The starting design was a 69-residue minibinder that laid its third strand along its target, thioredoxin domain 2 from Prochlorococcus. Every structure and binding outcome described here was predicted by computation, not measured.

Target sequence: MKRLLITLLAFLTFPNVYSSHLNNQRKFIVTSESTKESIELAKYLKNNGVVKYSAYWCPNCLNQSELFGKQAYSELNVVECARDSLDSQTQLCIDKKIKGFPTWEINGRLILGVLSLKELSKLTGFKN

Starting binder: GYTYEVQELPDGEYSVSSPNNASILIPKKLAKKFQKDMKKAGNDPKKIAKVNKKYEKPFQKEYEKYREQ

Predicted structure:
């Protein structure tokens, strides 16, 4: 009884992200709002062939996406690498030897870790 | 970074995440040793900090494998 009530309360404190990790699609959900500038950056990155290699179980991948916010993140080219994700492109990740997340591909260069929007802008020449 | 989170994944692999903003796959033996030491540390902040520091070099070795690839 007490453990069940605590579990329900904890569920209410982390509803969308936790539920996304547990459902059949194996996806995390981005909850922060985008700025106009972050949306334009995300579109620019996609149009310039930038790829984010990601895994739904990866906390730093979620942290990266929250820097963009949900609207901007939807504009990115994101590759899901987790083998148990239904929408995964796991073979592409294996072929690129990706075993750390997030990994950014920018002009053929692979960069491991979370990058700030300013850092992504500098690396790609985006002007705000 | 000295705060590590080690997670068992649904497919039986193990990951470590770090304040360096990266998550990587690590060997099961290394993951299990870290989890055992952290369990012994319990809720003691000083013991937790000691465990995180003990694993800095082993985890840095794993991170360097991916930077070289």
């Amino acid at each position: 009884m007490k453990r069940l009530l605590i579990t329900l309360l904890a569920f209410l404190t982390f509803p969308n992200v936790y539920s996304s990790h547990l459902n059949n699609q194996r996806k995390f959900i981005v909850t922060s709002e985008s700025t106009k500038e972050s949306i334009e950056l995300a579109k620019y990155l996609k149009n310039n062939g930038v790829v984010k290699y990601s895994a739904y179980w990866c906390p730093n991948c979620l942290n990266q996406s929250e820097l963009f916010g949900k609207q901007a993140y939807s504009e990115l080219n994101v590759v899901e690498c987790a083998r148990d994700s239904l929408d995964s492109q796991t073979q592409l990740c294996i072929d690129k030897k990706i075993k750390g997340f997030p990994t950014w591909e920018i002009n053929g260069r692979l960069i491991l870790g979370v990058l700030s929007l300013k850092e992504l802008s500098k690396l790609t020449g985006f002007k705000n | 970074g000295y705060t590590y989170e080690v997670q068992e994944l649904p497919d039986g692999e193990y990951s470590v995440s770090s304040p360096n903003n990266a998550s990587i796959l690590i060997p099961k033996k290394l993951a299990k040793k870290f989890q055992k030491d952290m369990k012994k540390a319990g809720n003691d902040p000083k013991k937790i900090a000691k465990v995180n520091k003990k694993y800095e070099k082993p985890f840095q070795k794993e991170y360097e494998k991916y930077r070289e690839q």

On that strand, binder Asn21, Ser23 and Leu25 made backbone-to-backbone hydrogen bonds with target Val114, Phe101 and Lys99, respectively, while binder Ala22 and Ser23 hydrogen-bonded to target Asn60. The binder's Leu9, Ser15 and Leu25 gathered against target Trp57. Binder Glu13 formed a salt bridge with target Arg83, and Tyr66, on the binder's second helix, rested on target Lys99.

## Mutant 1: Pro10→Ser + Leu25→Pro

Pro10→Ser + Leu25→Pro left predicted affinity greatly diminished versus the starting design. Binder Pro10, in a loop, had only grazed target Tyr56 and Asp84, but Leu25 had supplied both packing and a backbone bond. The mutant could not be placed reliably on the target. Proline lacks an amide hydrogen and suits strands poorly, which made position 25 the likelier cause, though neither swap was tested alone.

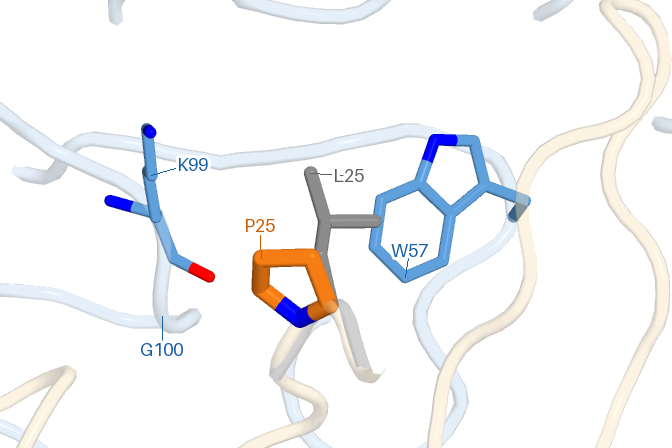
Leu25→Pro laid onto the earlier pose near target Trp57, Lys99 and Gly100, with the old side chain gray, the new one orange and target residues blue. Here and below, any dashes link polar atoms that lie close in one sampled model; the description keeps to bonds found in a majority of the models.

## Mutant 2: Pro10→Ser + Tyr66→Ile

Once Pro10→Ser + Tyr66→Ile was made, the modelled interaction was greatly strengthened. Ser10 hydrogen-bonded to target Asp84, which proline's side chain could not do, and Ile66 kept the packing on target Lys99. Binder Gln7 also gained a hydrogen bond to the backbone of target Trp57. The credit could not be divided, and both swaps were carried forward in the current lead, the design on which further swaps were made.

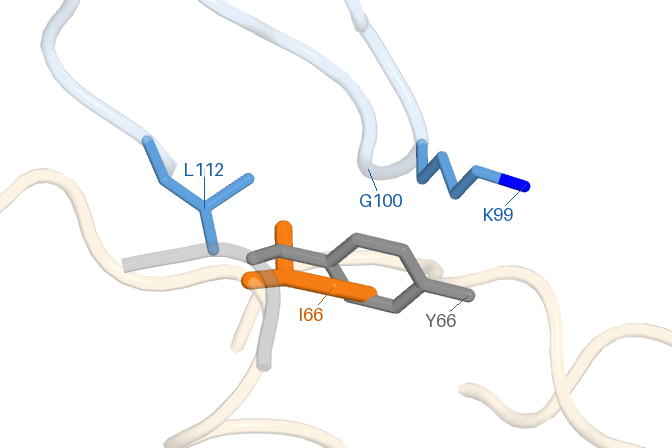
Tyr66→Ile beside target Lys99, Gly100 and Leu112.

## Mutant 3: Leu9→Ile + Tyr63→Phe

Leu9→Ile + Tyr63→Phe was predicted to be affinity-lowering. On the first strand, Ile9 still met target Trp57, while position 63, on the second helix, had no stable target contact before or after. Three links disappeared: binder Ser10 to target Asp84, binder Asp11's salt bridge to target Arg83, and binder Leu25's backbone bond to target Lys99. Isoleucine's branching near the backbone may have shifted the adjoining loop, but either swap could have contributed.

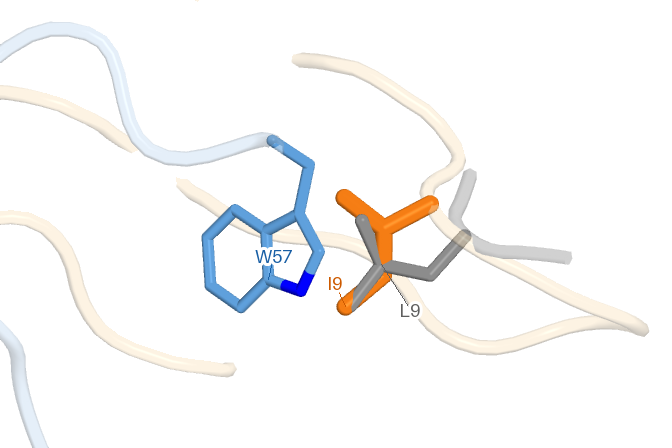
Leu9→Ile beside target Trp57.

## Mutant 4: Tyr63→Phe

Checked alone in silico, Tyr63→Phe looked like a downgrade. Neither ring held steadily to the target, and binder Asn20 even gained hydrogen bonds to target Asn60 and Asn63. Removing the hydroxyl was therefore costly by itself, for reasons the contacts did not reveal.

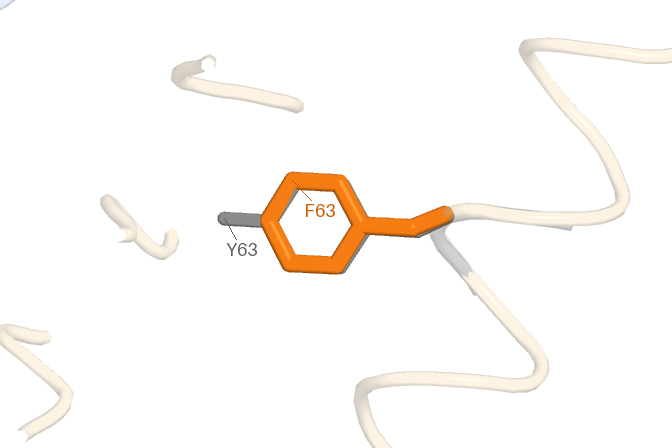
Tyr63→Phe, with no target residue near enough to draw.

## Mutant 5: Gln7→Phe

Predicted binding by the Gln7→Phe mutant trailed far behind that of the current lead. Gln7, on the first strand, had hydrogen-bonded to the backbone of target Trp57. Phenylalanine has no polar side-chain group and found no lasting contact, so it apparently gave up a bond for nothing in return.

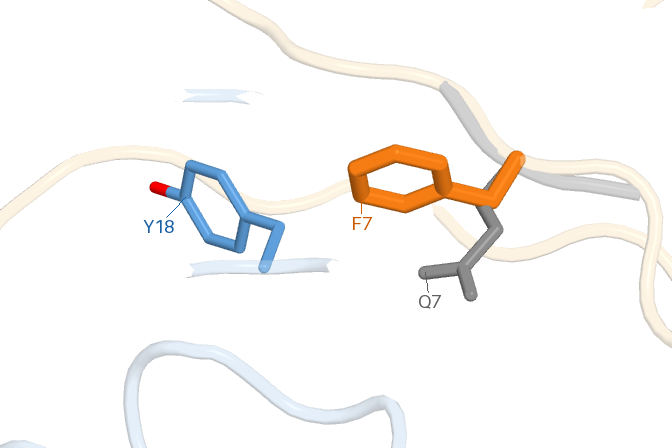
Gln7→Phe with target Tyr18, the old binder laid onto the new pose.

## Mutant 6: Asn21→Gln

For Asn21→Gln, the computed verdict was an impaired binder. In the current lead, Asn21 merely brushed target Asn60, whereas Gln21 hydrogen-bonded to it through its backbone. That added bond left the decline unexplained.

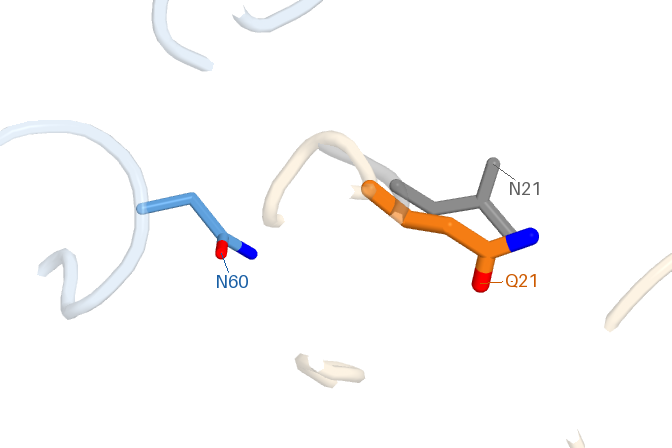
Asn21→Gln beside target Asn60.

## Mutant 7: Asp11→Asn

Asp11→Asn left predicted affinity sharply diminished versus the current lead. From its loop, Asp11 had packed against target Arg83 and formed a salt bridge with it. Asn11 kept neither contact, and binder Leu25 lost its backbone bond to target Lys99. Because asparagine is nearly the same size as aspartate, the negative charge was probably what mattered.

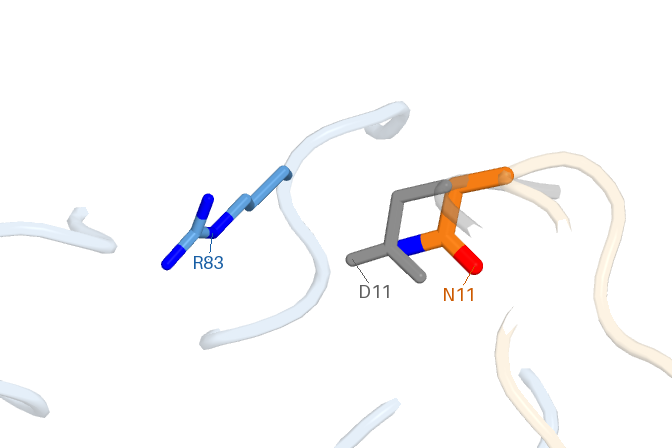
Asp11→Asn with target Arg83.

## Mutant 8: Asn21→Ile + Ile66→Tyr

Once Asn21→Ile + Ile66→Tyr was made, the modelled interaction was undermined. Ile21 replaced a glancing contact with backbone bonds to target Asn60 and Val114. The restored Tyr66 touched target Leu112 as well as Lys99, and binder Asn20 bonded to target Asn60 and Asn63. These gains did not account for the result, which was compatible with a preference for isoleucine at 66 but did not isolate it.

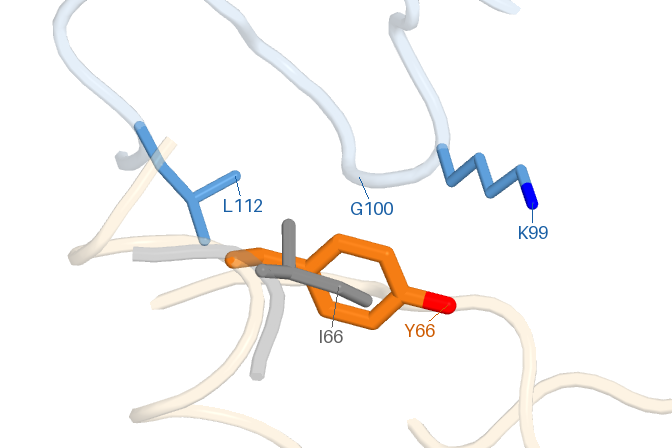
Ile66→Tyr beside target Lys99, Gly100 and Leu112.

## Mutant 9: Leu9→Met + Ile24→Thr

Leu9→Met + Ile24→Thr was predicted to be strongly affinity-lowering. Leu9 had lain against target Trp57, and Ile24, on the third strand, against target Gly100. With one side chain made more flexible and the other more polar, no dependable pose emerged, so there were no new contacts to interpret.

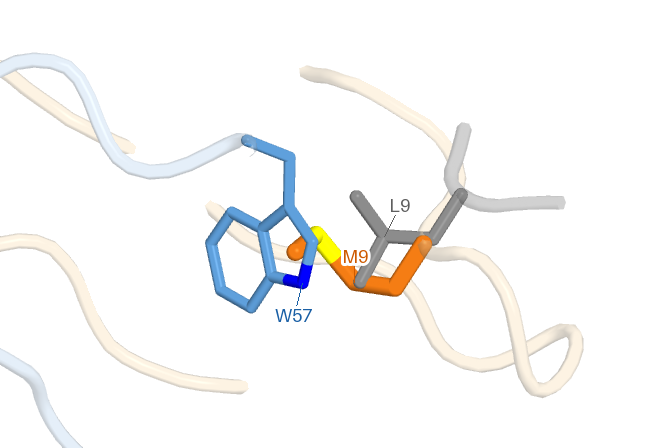
Leu9→Met laid onto the earlier pose beside target Trp57.

## Mutant 10: Glu13→Asp

Checked in silico, Glu13→Asp looked like a downgrade. Glu13, on the second strand, only skimmed target Arg83 in the current lead, and the shorter Asp13 formed a salt bridge with it. The contacts offered no reason for the loss, a reminder that an attractive pair need not improve the whole design.

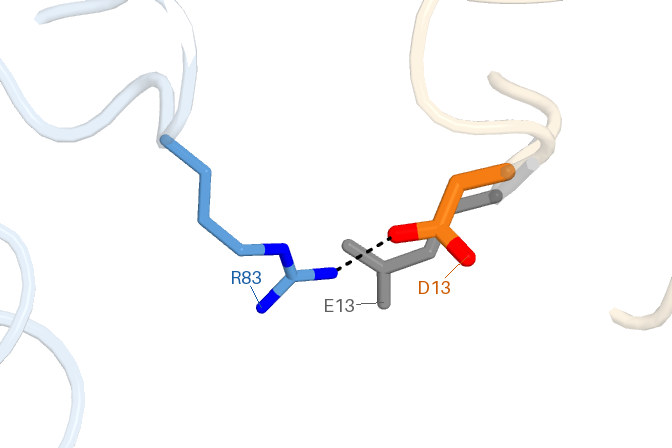
Glu13→Asp beside target Arg83.

## Mutant 11: Ser17→Leu + Ile24→Val

Predicted binding by Ser17→Leu + Ile24→Val trailed that of the current lead. Leu17, on the second strand, kept serine's contact with target Pro59, but the smaller Val24 scarcely reached target Lys99 and Gly100. Binder Asn21 and Tyr63 gained packing on target Val114 and Leu112, while binder Gln7, Asp11 and Ser18 lost their polar links to target Trp57, Arg83 and Asn60. Those losses may have outweighed the gains, though neither swap could be singled out.

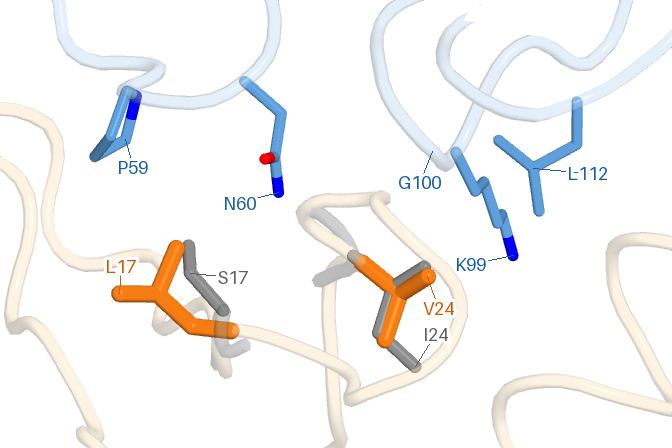
Ser17→Leu + Ile24→Val with target Pro59, Asn60, Lys99, Gly100 and Leu112.

## Mutant 12: Leu9→Met

For Leu9→Met alone, the computed verdict was a severely impaired binder. This swap thus needed no help from Ile24→Thr to do harm. Met9 still touched target Trp57, so the contacts gave no clear cause. Leucine's compact, branched shape may simply have fitted the ring better.

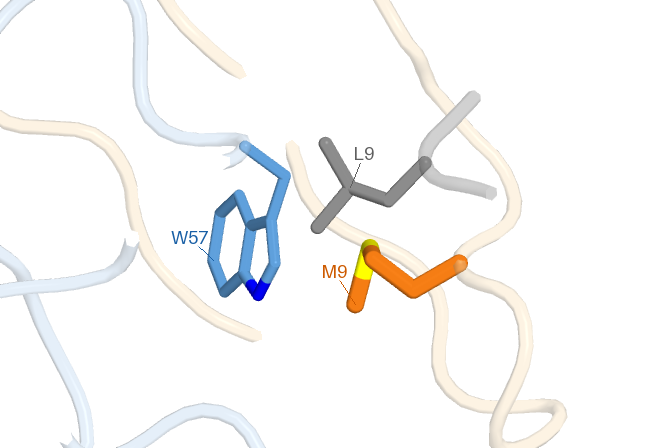
Leu9→Met beside target Trp57.

## Mutant 13: Ser17→Glu

Ser17→Glu left predicted affinity greatly improved over the current lead. Glu17 kept the packing on target Pro59 and added a hydrogen bond to target Asn60, plausibly because its longer side chain could bring an acceptor to that amide. Binder Asn21 and Tyr63 settled against target Val114 and Leu112, while binder Ser18 lost its backbone bond to target Asn60 and binder Ile24 its packing on target Gly100. This mutant became the current lead.

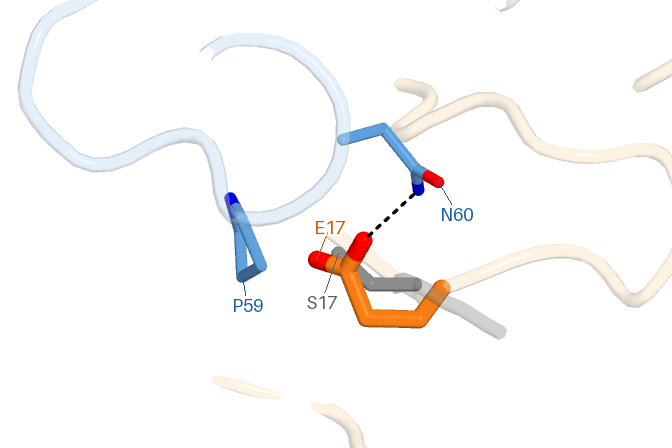
Ser17→Glu beside target Pro59 and Asn60.

## Mutant 14: Asn21→Met

Once Asn21→Met was made, the modelled interaction was preserved about as in the current lead. Met21 kept both the packing and the backbone bond with target Val114, neither of which seemed to need asparagine's amide. The swap was not carried forward.

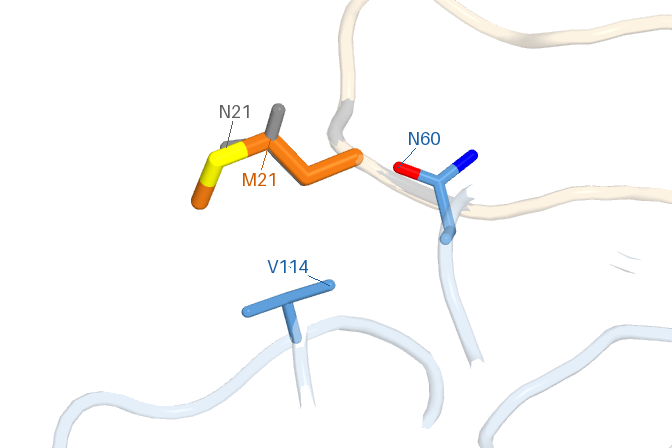
Asn21→Met beside target Asn60 and Val114.

## Mutant 15: Leu9→Lys + Tyr63→Phe

Leu9→Lys + Tyr63→Phe was predicted to be strongly affinity-lowering. The two positions still met target Trp57 and Leu112, respectively, but binder Asp11 lost its salt bridge to target Arg83, and binder Ser23 its hydrogen bond to target Asn60. A positive charge near that salt bridge may have been disruptive, although Tyr63→Phe had already been harmful alone in an earlier lead.

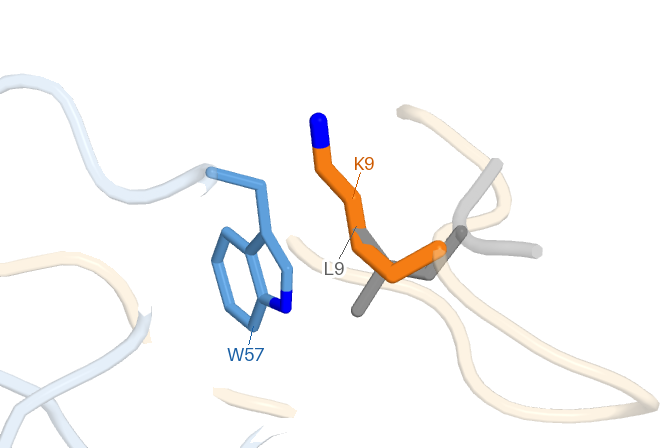
Leu9→Lys beside target Trp57.

## Mutant 16: Gln7→Met

Checked in silico, Gln7→Met looked like a wash. By now Gln7 only grazed target Trp57, whereas Met7 packed against it, as did binder Ser23. Flexible methionine seemed to fit where rigid phenylalanine had not, albeit in a different lead. Gln7 stayed.

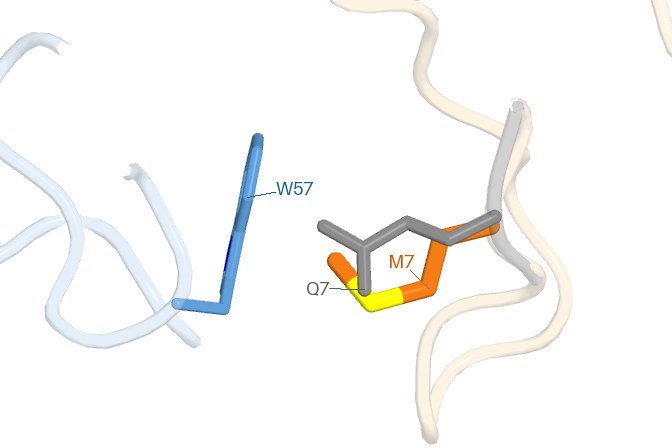
Gln7→Met beside target Trp57.

## Mutant 17: Leu25→Ile

Predicted binding by Leu25→Ile resembled that of the current lead. Isoleucine, similarly hydrophobic and well suited to strands, kept the packing on target Trp57 and Lys99 and the backbone bond to the latter. Binder Glu13 gained a salt bridge to target Lys99 without evident benefit, and Leu25 was retained.

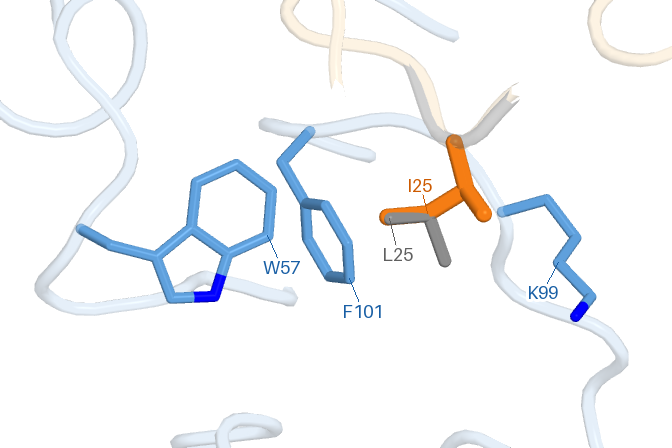
Leu25→Ile beside target Trp57, Lys99 and Phe101.

## Mutant 18: Ser23→Trp

For Ser23→Trp, the computed verdict was a severely impaired binder. Trp23 kept the backbone bond to target Phe101 and spread across target Cys58, Pro59 and Asn60, but serine's hydrogen bond to Asn60 was gone. Binder Glu17 left target Pro59, and binder Asn21 and Ala22 lost their backbone bonds to target Val114 and Asn60. New contacts from binder Asn20, Asn21 and Ile24 did not compensate. The bulky ring had probably pushed the strand out of its preferred position.

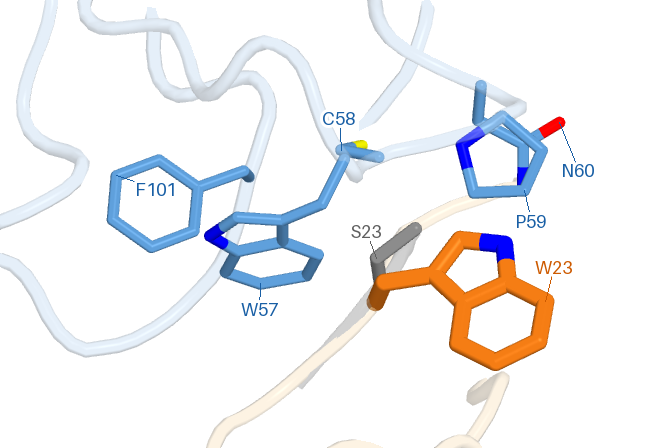
Ser23→Trp among target Trp57, Cys58, Pro59, Asn60 and Phe101.

## Mutant 19: Leu25→Arg

Leu25→Arg left predicted affinity greatly diminished versus the current lead. Arg25 kept the backbone bond and packing with target Lys99, but no longer lay against target Trp57 and brought its positive charge near target Arg83. Lost hydrophobic contact and charge repulsion likely both contributed.

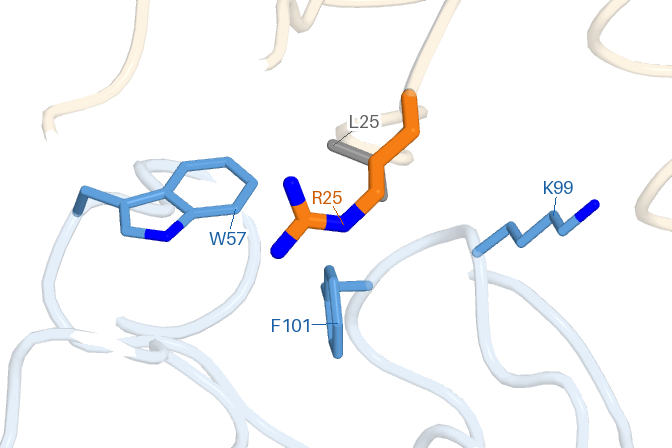
Leu25→Arg beside target Trp57, Lys99 and Phe101.

## The final design

The best design overall was mutant 13, which carried Pro10→Ser + Ser17→Glu + Tyr66→Ile. It was predicted to bind far better than the start, with a confidently modelled interface.

Final binder: GYTYEVQELSDGEYSVESPNNASILIPKKLAKKFQKDMKKAGNDPKKIAKVNKKYEKPFQKEYEKIREQ

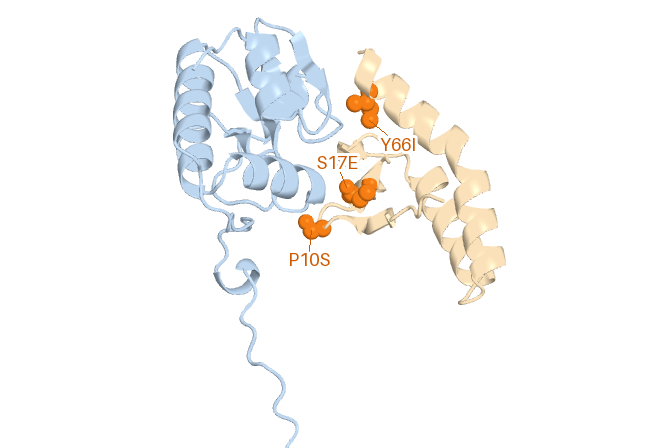
The whole final complex, with the target pale blue, the binder pale orange and side chains that differ from the start as orange spheres.

## What this target wants

The predictions favored a binder strand whose positions 21, 23 and 25 paired with the backbone of target Val114, Phe101 and Lys99. Position 23 suited a small, hydrogen-bonding serine, and position 25 a leucine or isoleucine against target Trp57. Position 21 accepted asparagine or methionine, though glutamine fared worse in an earlier lead. Binder position 9, also on target Trp57, did best with leucine.

Around that core, the models favored polar partners: binder Glu17 for target Asn60, a negatively charged binder Asp11 for target Arg83, and binder Ser10 for target Asp84. Ser10's benefit was seen only together with binder Ile66, which finally rested on target Lys99 and Leu112.

On the binder, the predictions argued against bulky aromatics at 7 and 23, arginine and probably proline at 25, and a neutral amide at 11. Even conservative swaps such as Leu9→Met, Glu13→Asp and Tyr63→Phe lowered predicted binding while keeping or adding contacts, so an extra contact alone was a poor reason to accept a swap.